# Designing a minibinder against a Trm112 family protein

A methionine in a loop of the target, a Trm112 family protein, lends its flexible, oily side chain to a site that also takes in a short helix and a loop with a pair of cysteines. The binder is an 85-residue helical miniprotein.

Target sequence: MDKRLLDILCCPVSKTPIRPATRSELDSINRTVAAGQLVTVAGTPVTAKVAEALITVDRKVVYRVEDGIPVMLPEEGIGTLQIADFPHE

Starting binder: SRRERAEEIKNELREIVRELLKRNKEVDLKDFDEKFDALAEWFERAKEEIAFVSTIENYAENYGLELSAKDKKRLYELLEKLAAV

Predicted starting complex, target first:
Amino acid sequence: MDKRLLDILCCPVSKTPIRPATRSELDSINRTVAAGQLVTVAGTPVTAKVAEALITVDRKVVYRVEDGIPVMLPEEGIGTLQIADFPHE
Amino acid sequence: SRRERAEEIKNELREIVRELLKRNKEVDLKDFDEKFDALAEWFERAKEEIAFVSTIENYAENYGLELSAKDKKRLYELLEKLAAV
Repeated sequence: MDKRLLDILCCPVSKTPIRPATRSELDSINRTVAAGQLVTVAGTPVTAKVAEALITVDRKVVYRVEDGIPVMLPEEGIGTLQIADFPHE
Repeated sequence: SRRERAEEIKNELREIVRELLKRNKEVDLKDFDEKFDALAEWFERAKEEIAFVSTIENYAENYGLELSAKDKKRLYELLEKLAAV
């Protein structure tokens, strides 16, 4: 991920700063994906494993990165309240 | 060529954003070109106009600037042209 891009991008909804999701956060997200329990803001099921993502610094919203390209559409956001074992940091 | 057209539109966008930020003389433009290049390169692949404009708004707001509806309209018009290249 381009660090210059990470320094300037923000959540398109709240303008909250973002950072790369950690391995622990990705593992938690993917356990919920595997359980079939995760939907986007639009209500679309998340069925594919998430290899890379960005997360707001308050850990509330995740945006997937596809082929090195962040998908920063508001409707594609993933709320972390859906994820029971989400890391607390 | 399409590459030359894209570069022209990106240069227009760059100068518009630079002028918007210069409304506050305290804005630090030292790394502006590098940050703009990264955002524009991302936009050419992602084509997500709302995220681009929200990013510029946030950057401007950090310096006490608020983009007008006219400012945003001008940005959206160029972004639509760039996405179409």

All structures here are models, and each verdict on binding comes from computation rather than experiment. Every mutation is in the binder, and each mutant is compared with its parent, the best design up to that point.

## A38G

What does A38G do in binder helix 2, where alanine rests against target R4 and L5?

The mutant is predicted to bind worse, and the model cannot place it reliably. Glycine gives up the contacting methyl group and tends to loosen helices; either could explain the loss.

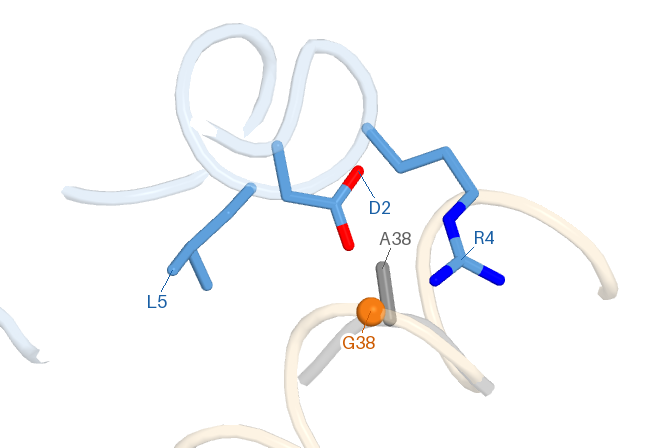
A38G near target D2, R4 and L5, with the old side chain in gray, the new in orange and the target's residues in blue. Here and below, any dashes link polar atoms that lie close in one sampled model; the text follows the consensus of the predictions, so the two can differ.

## A38G and E57D

What if A38G, beside target R4 and L5, comes with E57D, which shortens a helix 3 glutamate lying against target K15?

Predicted binding is weaker, with no dependable arrangement of the complex. A38G is unfavorable alone, so the aspartate's share is unknown.

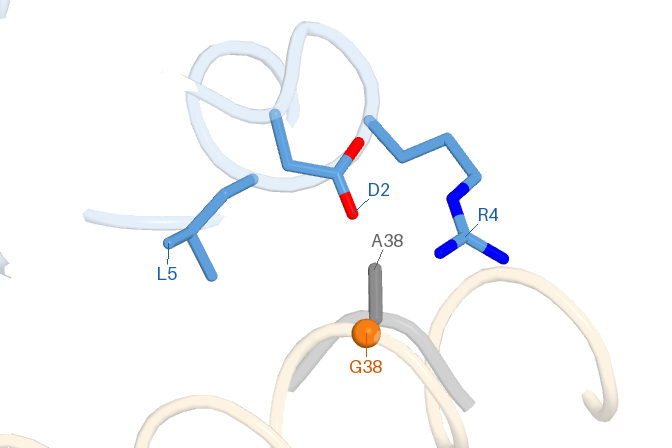
A38G beside target D2, R4 and L5.

## A46F

Binder A46 only grazes target I69 and P70. How does A46F fare?

It scores below the parent, and its position on the target is uncertain. Nonpolar neighbors might suit a phenyl ring, but there may be too little room.

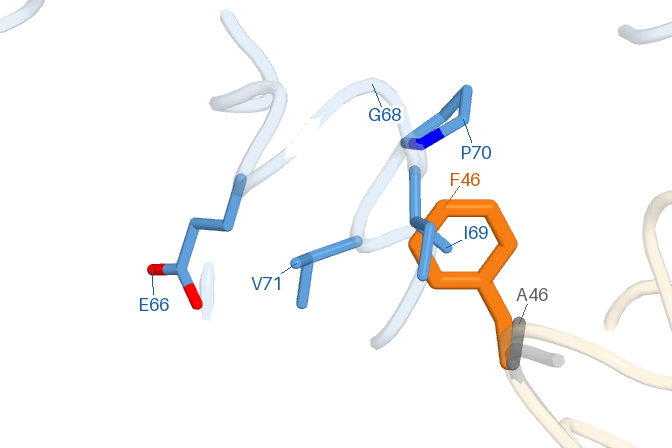
A46F, laid onto the parent's pose, with target E66, G68, I69, P70 and V71.

## A38D and A46M

What comes of pairing A38D, at the contact with target R4 and L5, with A46M, on the fringe of target I69 and P70?

The pair is predicted to be deleterious and yields no trustworthy complex. Aspartate could pair with R4, but would also bring charge close to oily L5. Neither mutation can be blamed individually.

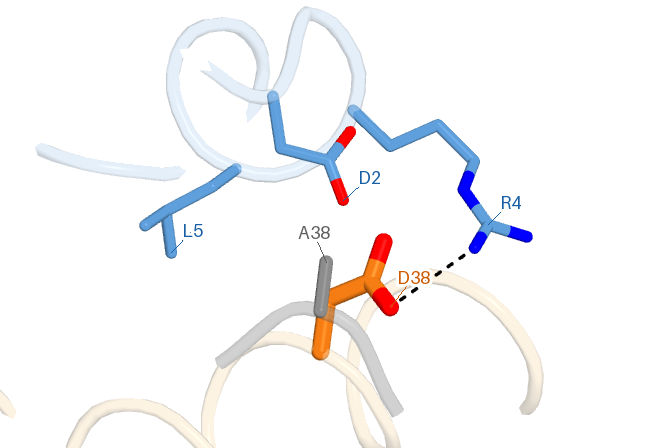
A38D with target D2, R4 and L5.

## L39W

Binder L39 brushes target L5 and L9. What is the effect of L39W?

Predicted binding is weaker, and no clear docking emerges. The large indole may crowd the target's helix or disturb the binder's own packing.

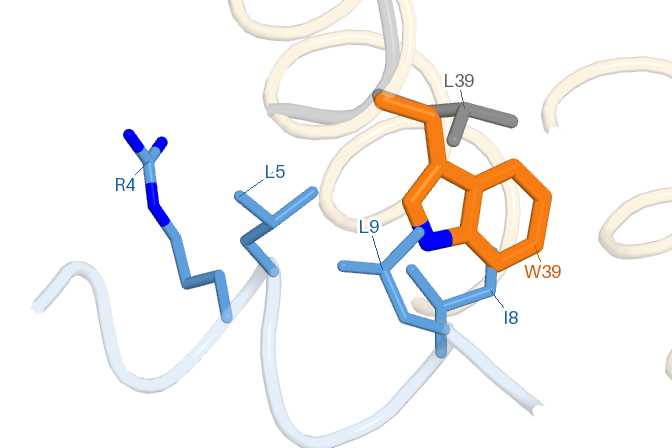
L39W, superimposed on the parent's pose, near target R4, L5, I8 and L9.

## W42F and N58Q

Binder W42 lies against target L5, P70 and M72 and hydrogen-bonds to the P70 backbone, while binder N58 touches target C10 and K15. What do W42F and N58Q do together?

This mutant is predicted to bind worse and cannot be positioned with confidence. Phenylalanine has less surface and lacks the indole NH that donates the hydrogen bond. That is a plausible cause, though N58Q may contribute.

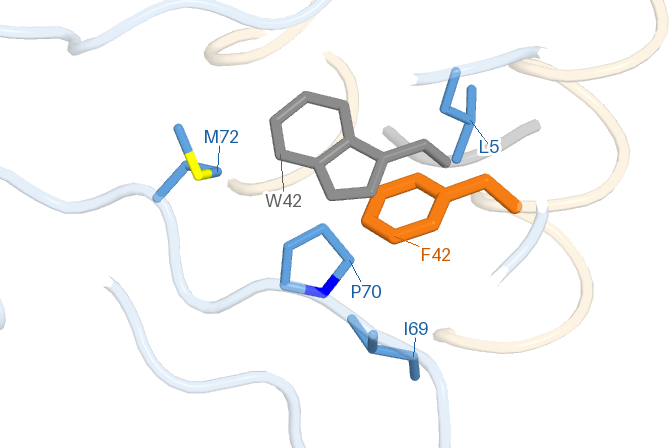
W42F among target L5, I69, P70 and M72.

## A38L and A46F

What happens when A38L and A46F enlarge two alanines, one against target R4 and L5, the other just reaching target I69 and P70?

The mutant scores below the parent, without a reliable binding mode. A46F is already unfavorable alone, so leucine at 38 cannot be judged separately.

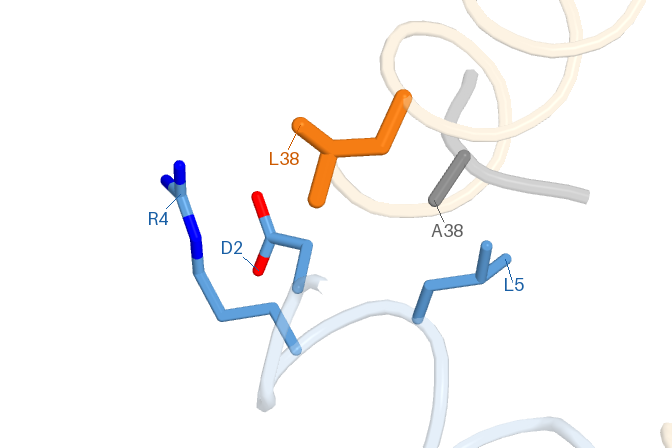
A38L next to target D2, R4 and L5.

## A46N and N58Y

How about A46N, at the edge of target I69 and P70, with N58Y, replacing an asparagine that meets target C10 and K15?

The combination is predicted to be deleterious, and its placement is unresolved. Asparagine is a poor helix former and tyrosine is bulky, so either could be responsible.

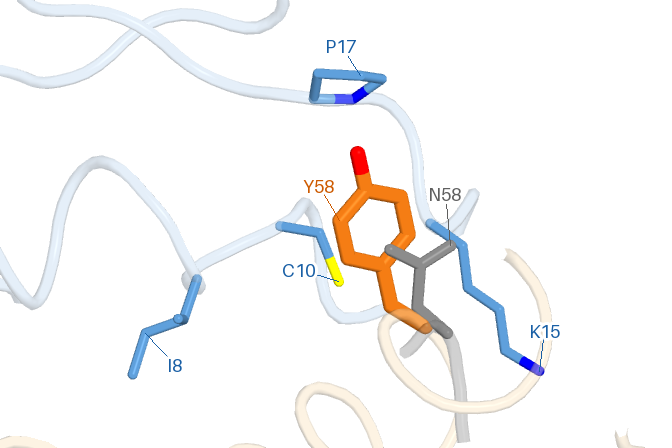
N58Y with target I8, C10, K15 and P17.

## A51K

Binder A51, in helix 3, makes glancing contact with target P12 and M72. What does A51K bring?

Predicted binding is weaker, with no convincing fit. A long, charged side chain probably sits poorly between these nonpolar residues. The starting design remains the parent.

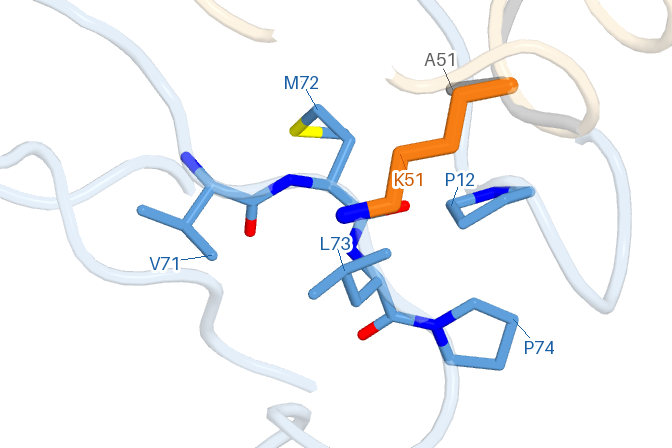
A51K, overlaid on the parent's pose, with target P12, V71, M72, L73 and P74.

## E48W

Binder E48, in the loop between helices 2 and 3, contacts target V71, M72 and L73 and hydrogen-bonds to the M72 backbone. What follows from E48W?

The mutant is predicted to bind far better and becomes the parent. The tryptophan lies against target I69, V71 and L73. The old hydrogen bond disappears, as do binder S54's bond to the target P12 backbone and binder N58's contact with target K15. The gain may come from covering a greasy patch, from taking a charge off it, or both.

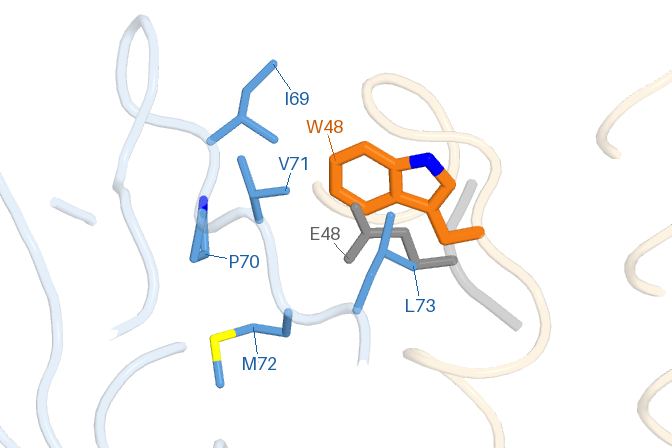
E48W against target I69, P70, V71, M72 and L73.

## I50P

Binder I50, early in helix 3, has no consistent contact with the target. Does I50P matter?

It is predicted to be roughly neutral and is not kept. Proline makes no lasting contact either, though others shift: binder K35 reaches target R4 and D7, for example, while binder W42 leaves target L9. Proline is often tolerated near the start of a helix, which may apply here.

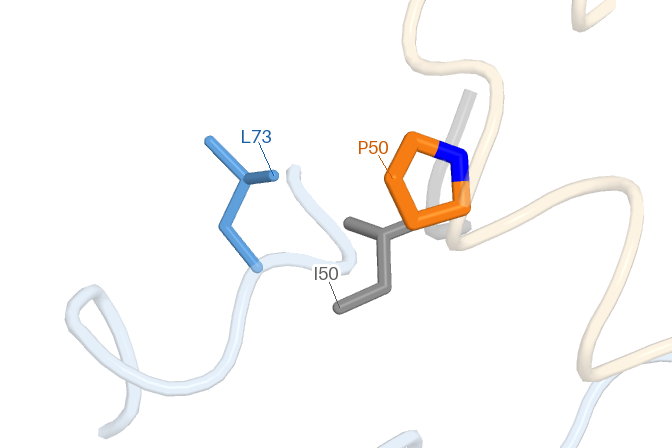
I50P with target L73.

## K35F

Binder K35, in helix 2, leans on target I8. How does K35F compare?

Predicted binding is much weaker, and the complex can no longer be modelled reliably. A rigid ring may fit badly where a flexible chain did, and it offers no positive charge to nearby target D7.

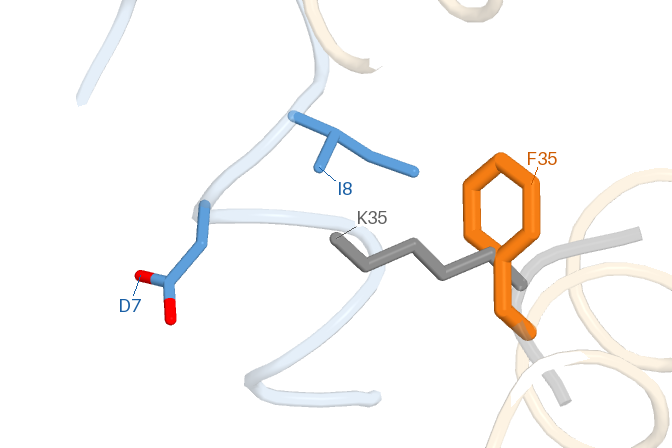
K35F beside target D7 and I8.

## E61N

Binder E61 forms a salt bridge with target K15. What is the result of E61N?

The mutant scores far below the parent. The shorter, neutral asparagine keeps no stable hold on the target, although binder A51 gains contact with target M72. Losing the charge pair is the likely cost.

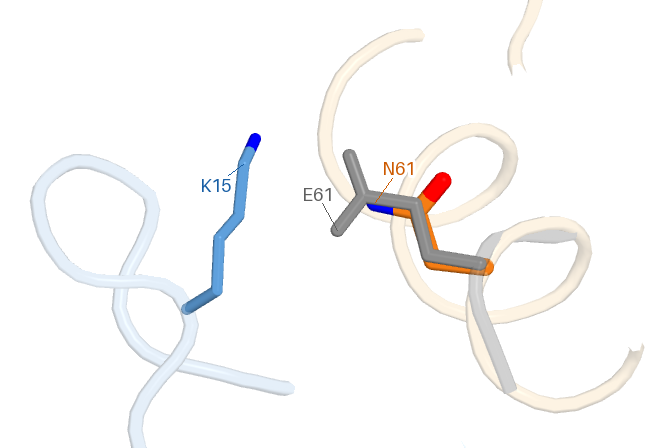
E61N and target K15.

## T55S

Binder T55, in helix 3, sits against target I8. What does T55S, the removal of one methyl group, change?

It is predicted to be beneficial and is carried forward. Serine still touches I8 and now hydrogen-bonds to the backbone of target I8 and C10, perhaps because its less hindered hydroxyl can approach more closely. Elsewhere, binder K35 gains contact with target R4 and D7, while binder E34 loses its contact with R4 and binder E41 its salt bridge to it.

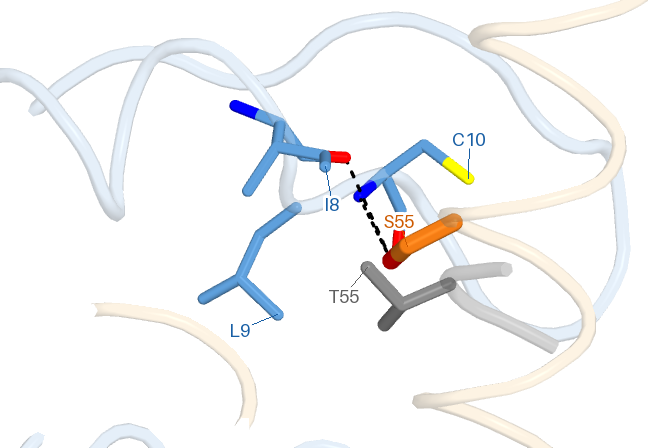
T55S with target I8, L9 and C10.

## K35Q and E57Q

Binder K35 now touches target R4, D7 and I8, with a salt bridge to D7, and binder E57 bridges to target K15. What do K35Q and E57Q do?

The mutant is predicted to bind far worse, and its docking becomes uncertain. Glutamine can form neither salt bridge, which probably matters, but the two effects cannot be separated.

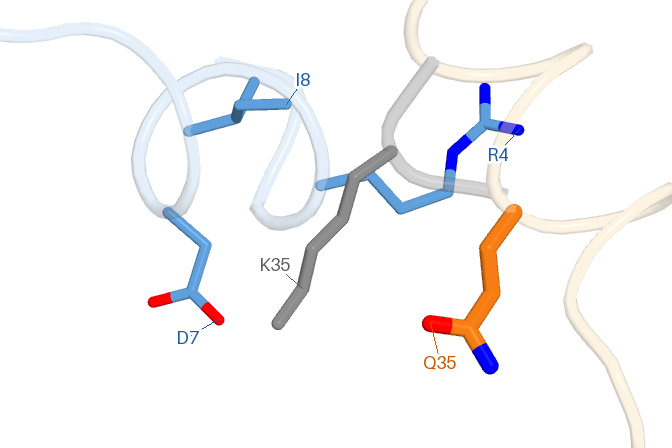
K35Q, placed on the parent's pose, near target R4, D7 and I8.

## W48A and S54A

In this parent, binder W48 contacts target V71, M72 and L73, while binder S54 skims target C10, P12 and K15. What comes of W48A with S54A?

Predicted binding is stronger, and both mutations are kept. A48 touches target M72 and A54 meets target P12. Binder I50 gains target P12 and P74, binder A51 also reaches P12, and binder E41 no longer sits near the like-charged target D2.

Smaller side chains may let helix 3 settle closer, though neither mutation can take the credit alone. Since the tryptophan is dispensable here, its earlier benefit may have come largely from removing glutamate.

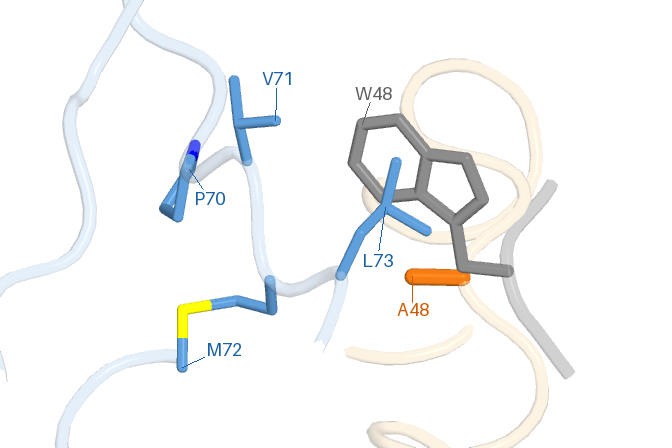
W48A with target P70, V71, M72 and L73.

## K35I

Binder K35 lies along target R4, D7 and I8. How does K35I turn out?

It scores far below the parent and is dropped. Isoleucine retains only I8, binder E34 loses a backbone hydrogen bond with target R4, and binder A38 parts from target R4 and L5. As with the other replacements at 35, lysine's combination of reach and charge seems to be missed.

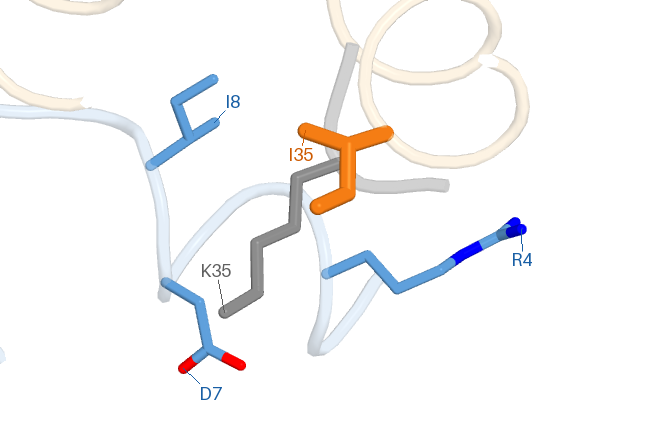
K35I near target R4, D7 and I8.

## The final design

The best design overall carries E48A, S54A and T55S. It is predicted to bind far better than the starting binder, with a confidently modelled interface.

Final binder: SRRERAEEIKNELREIVRELLKRNKEVDLKDFDEKFDALAEWFERAKAEIAFVASIENYAENYGLELSAKDKKRLYELLEKLAAV

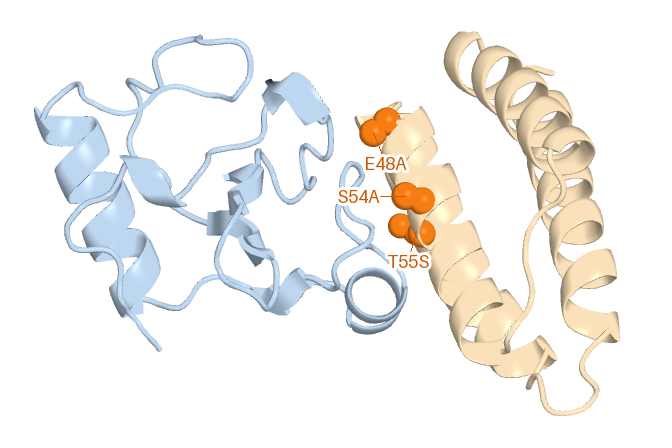
The final complex, with the target in pale blue, the binder in pale orange and the side chains that differ from the start as orange spheres.

## What does this target want from a binder?

The predictions favor a nonpolar center with charged edges. Binder W42 spans target L5, L9, P70 and M72 and hydrogen-bonds to the P70 backbone, although it is never mutated alone. Around it, the models favor alanine at binder 38, against target R4 and L5, and small nonpolar residues at 48, 51 and 54, facing target M72 and P12. Serine at binder 55 supplies a compact hydroxyl for the backbone of target I8 and C10.

At the edges, they favor lysine at binder 35, along target R4, D7 and I8, and glutamate at 61, paired with target K15. Binder E57 shares that lysine, though its own contribution is not isolated.

The changes to avoid, by these predictions, are glycine at binder 38, large aromatics at 39 or 46, glutamate at 48, lysine at 51, and uncharged replacements at 35 or 61.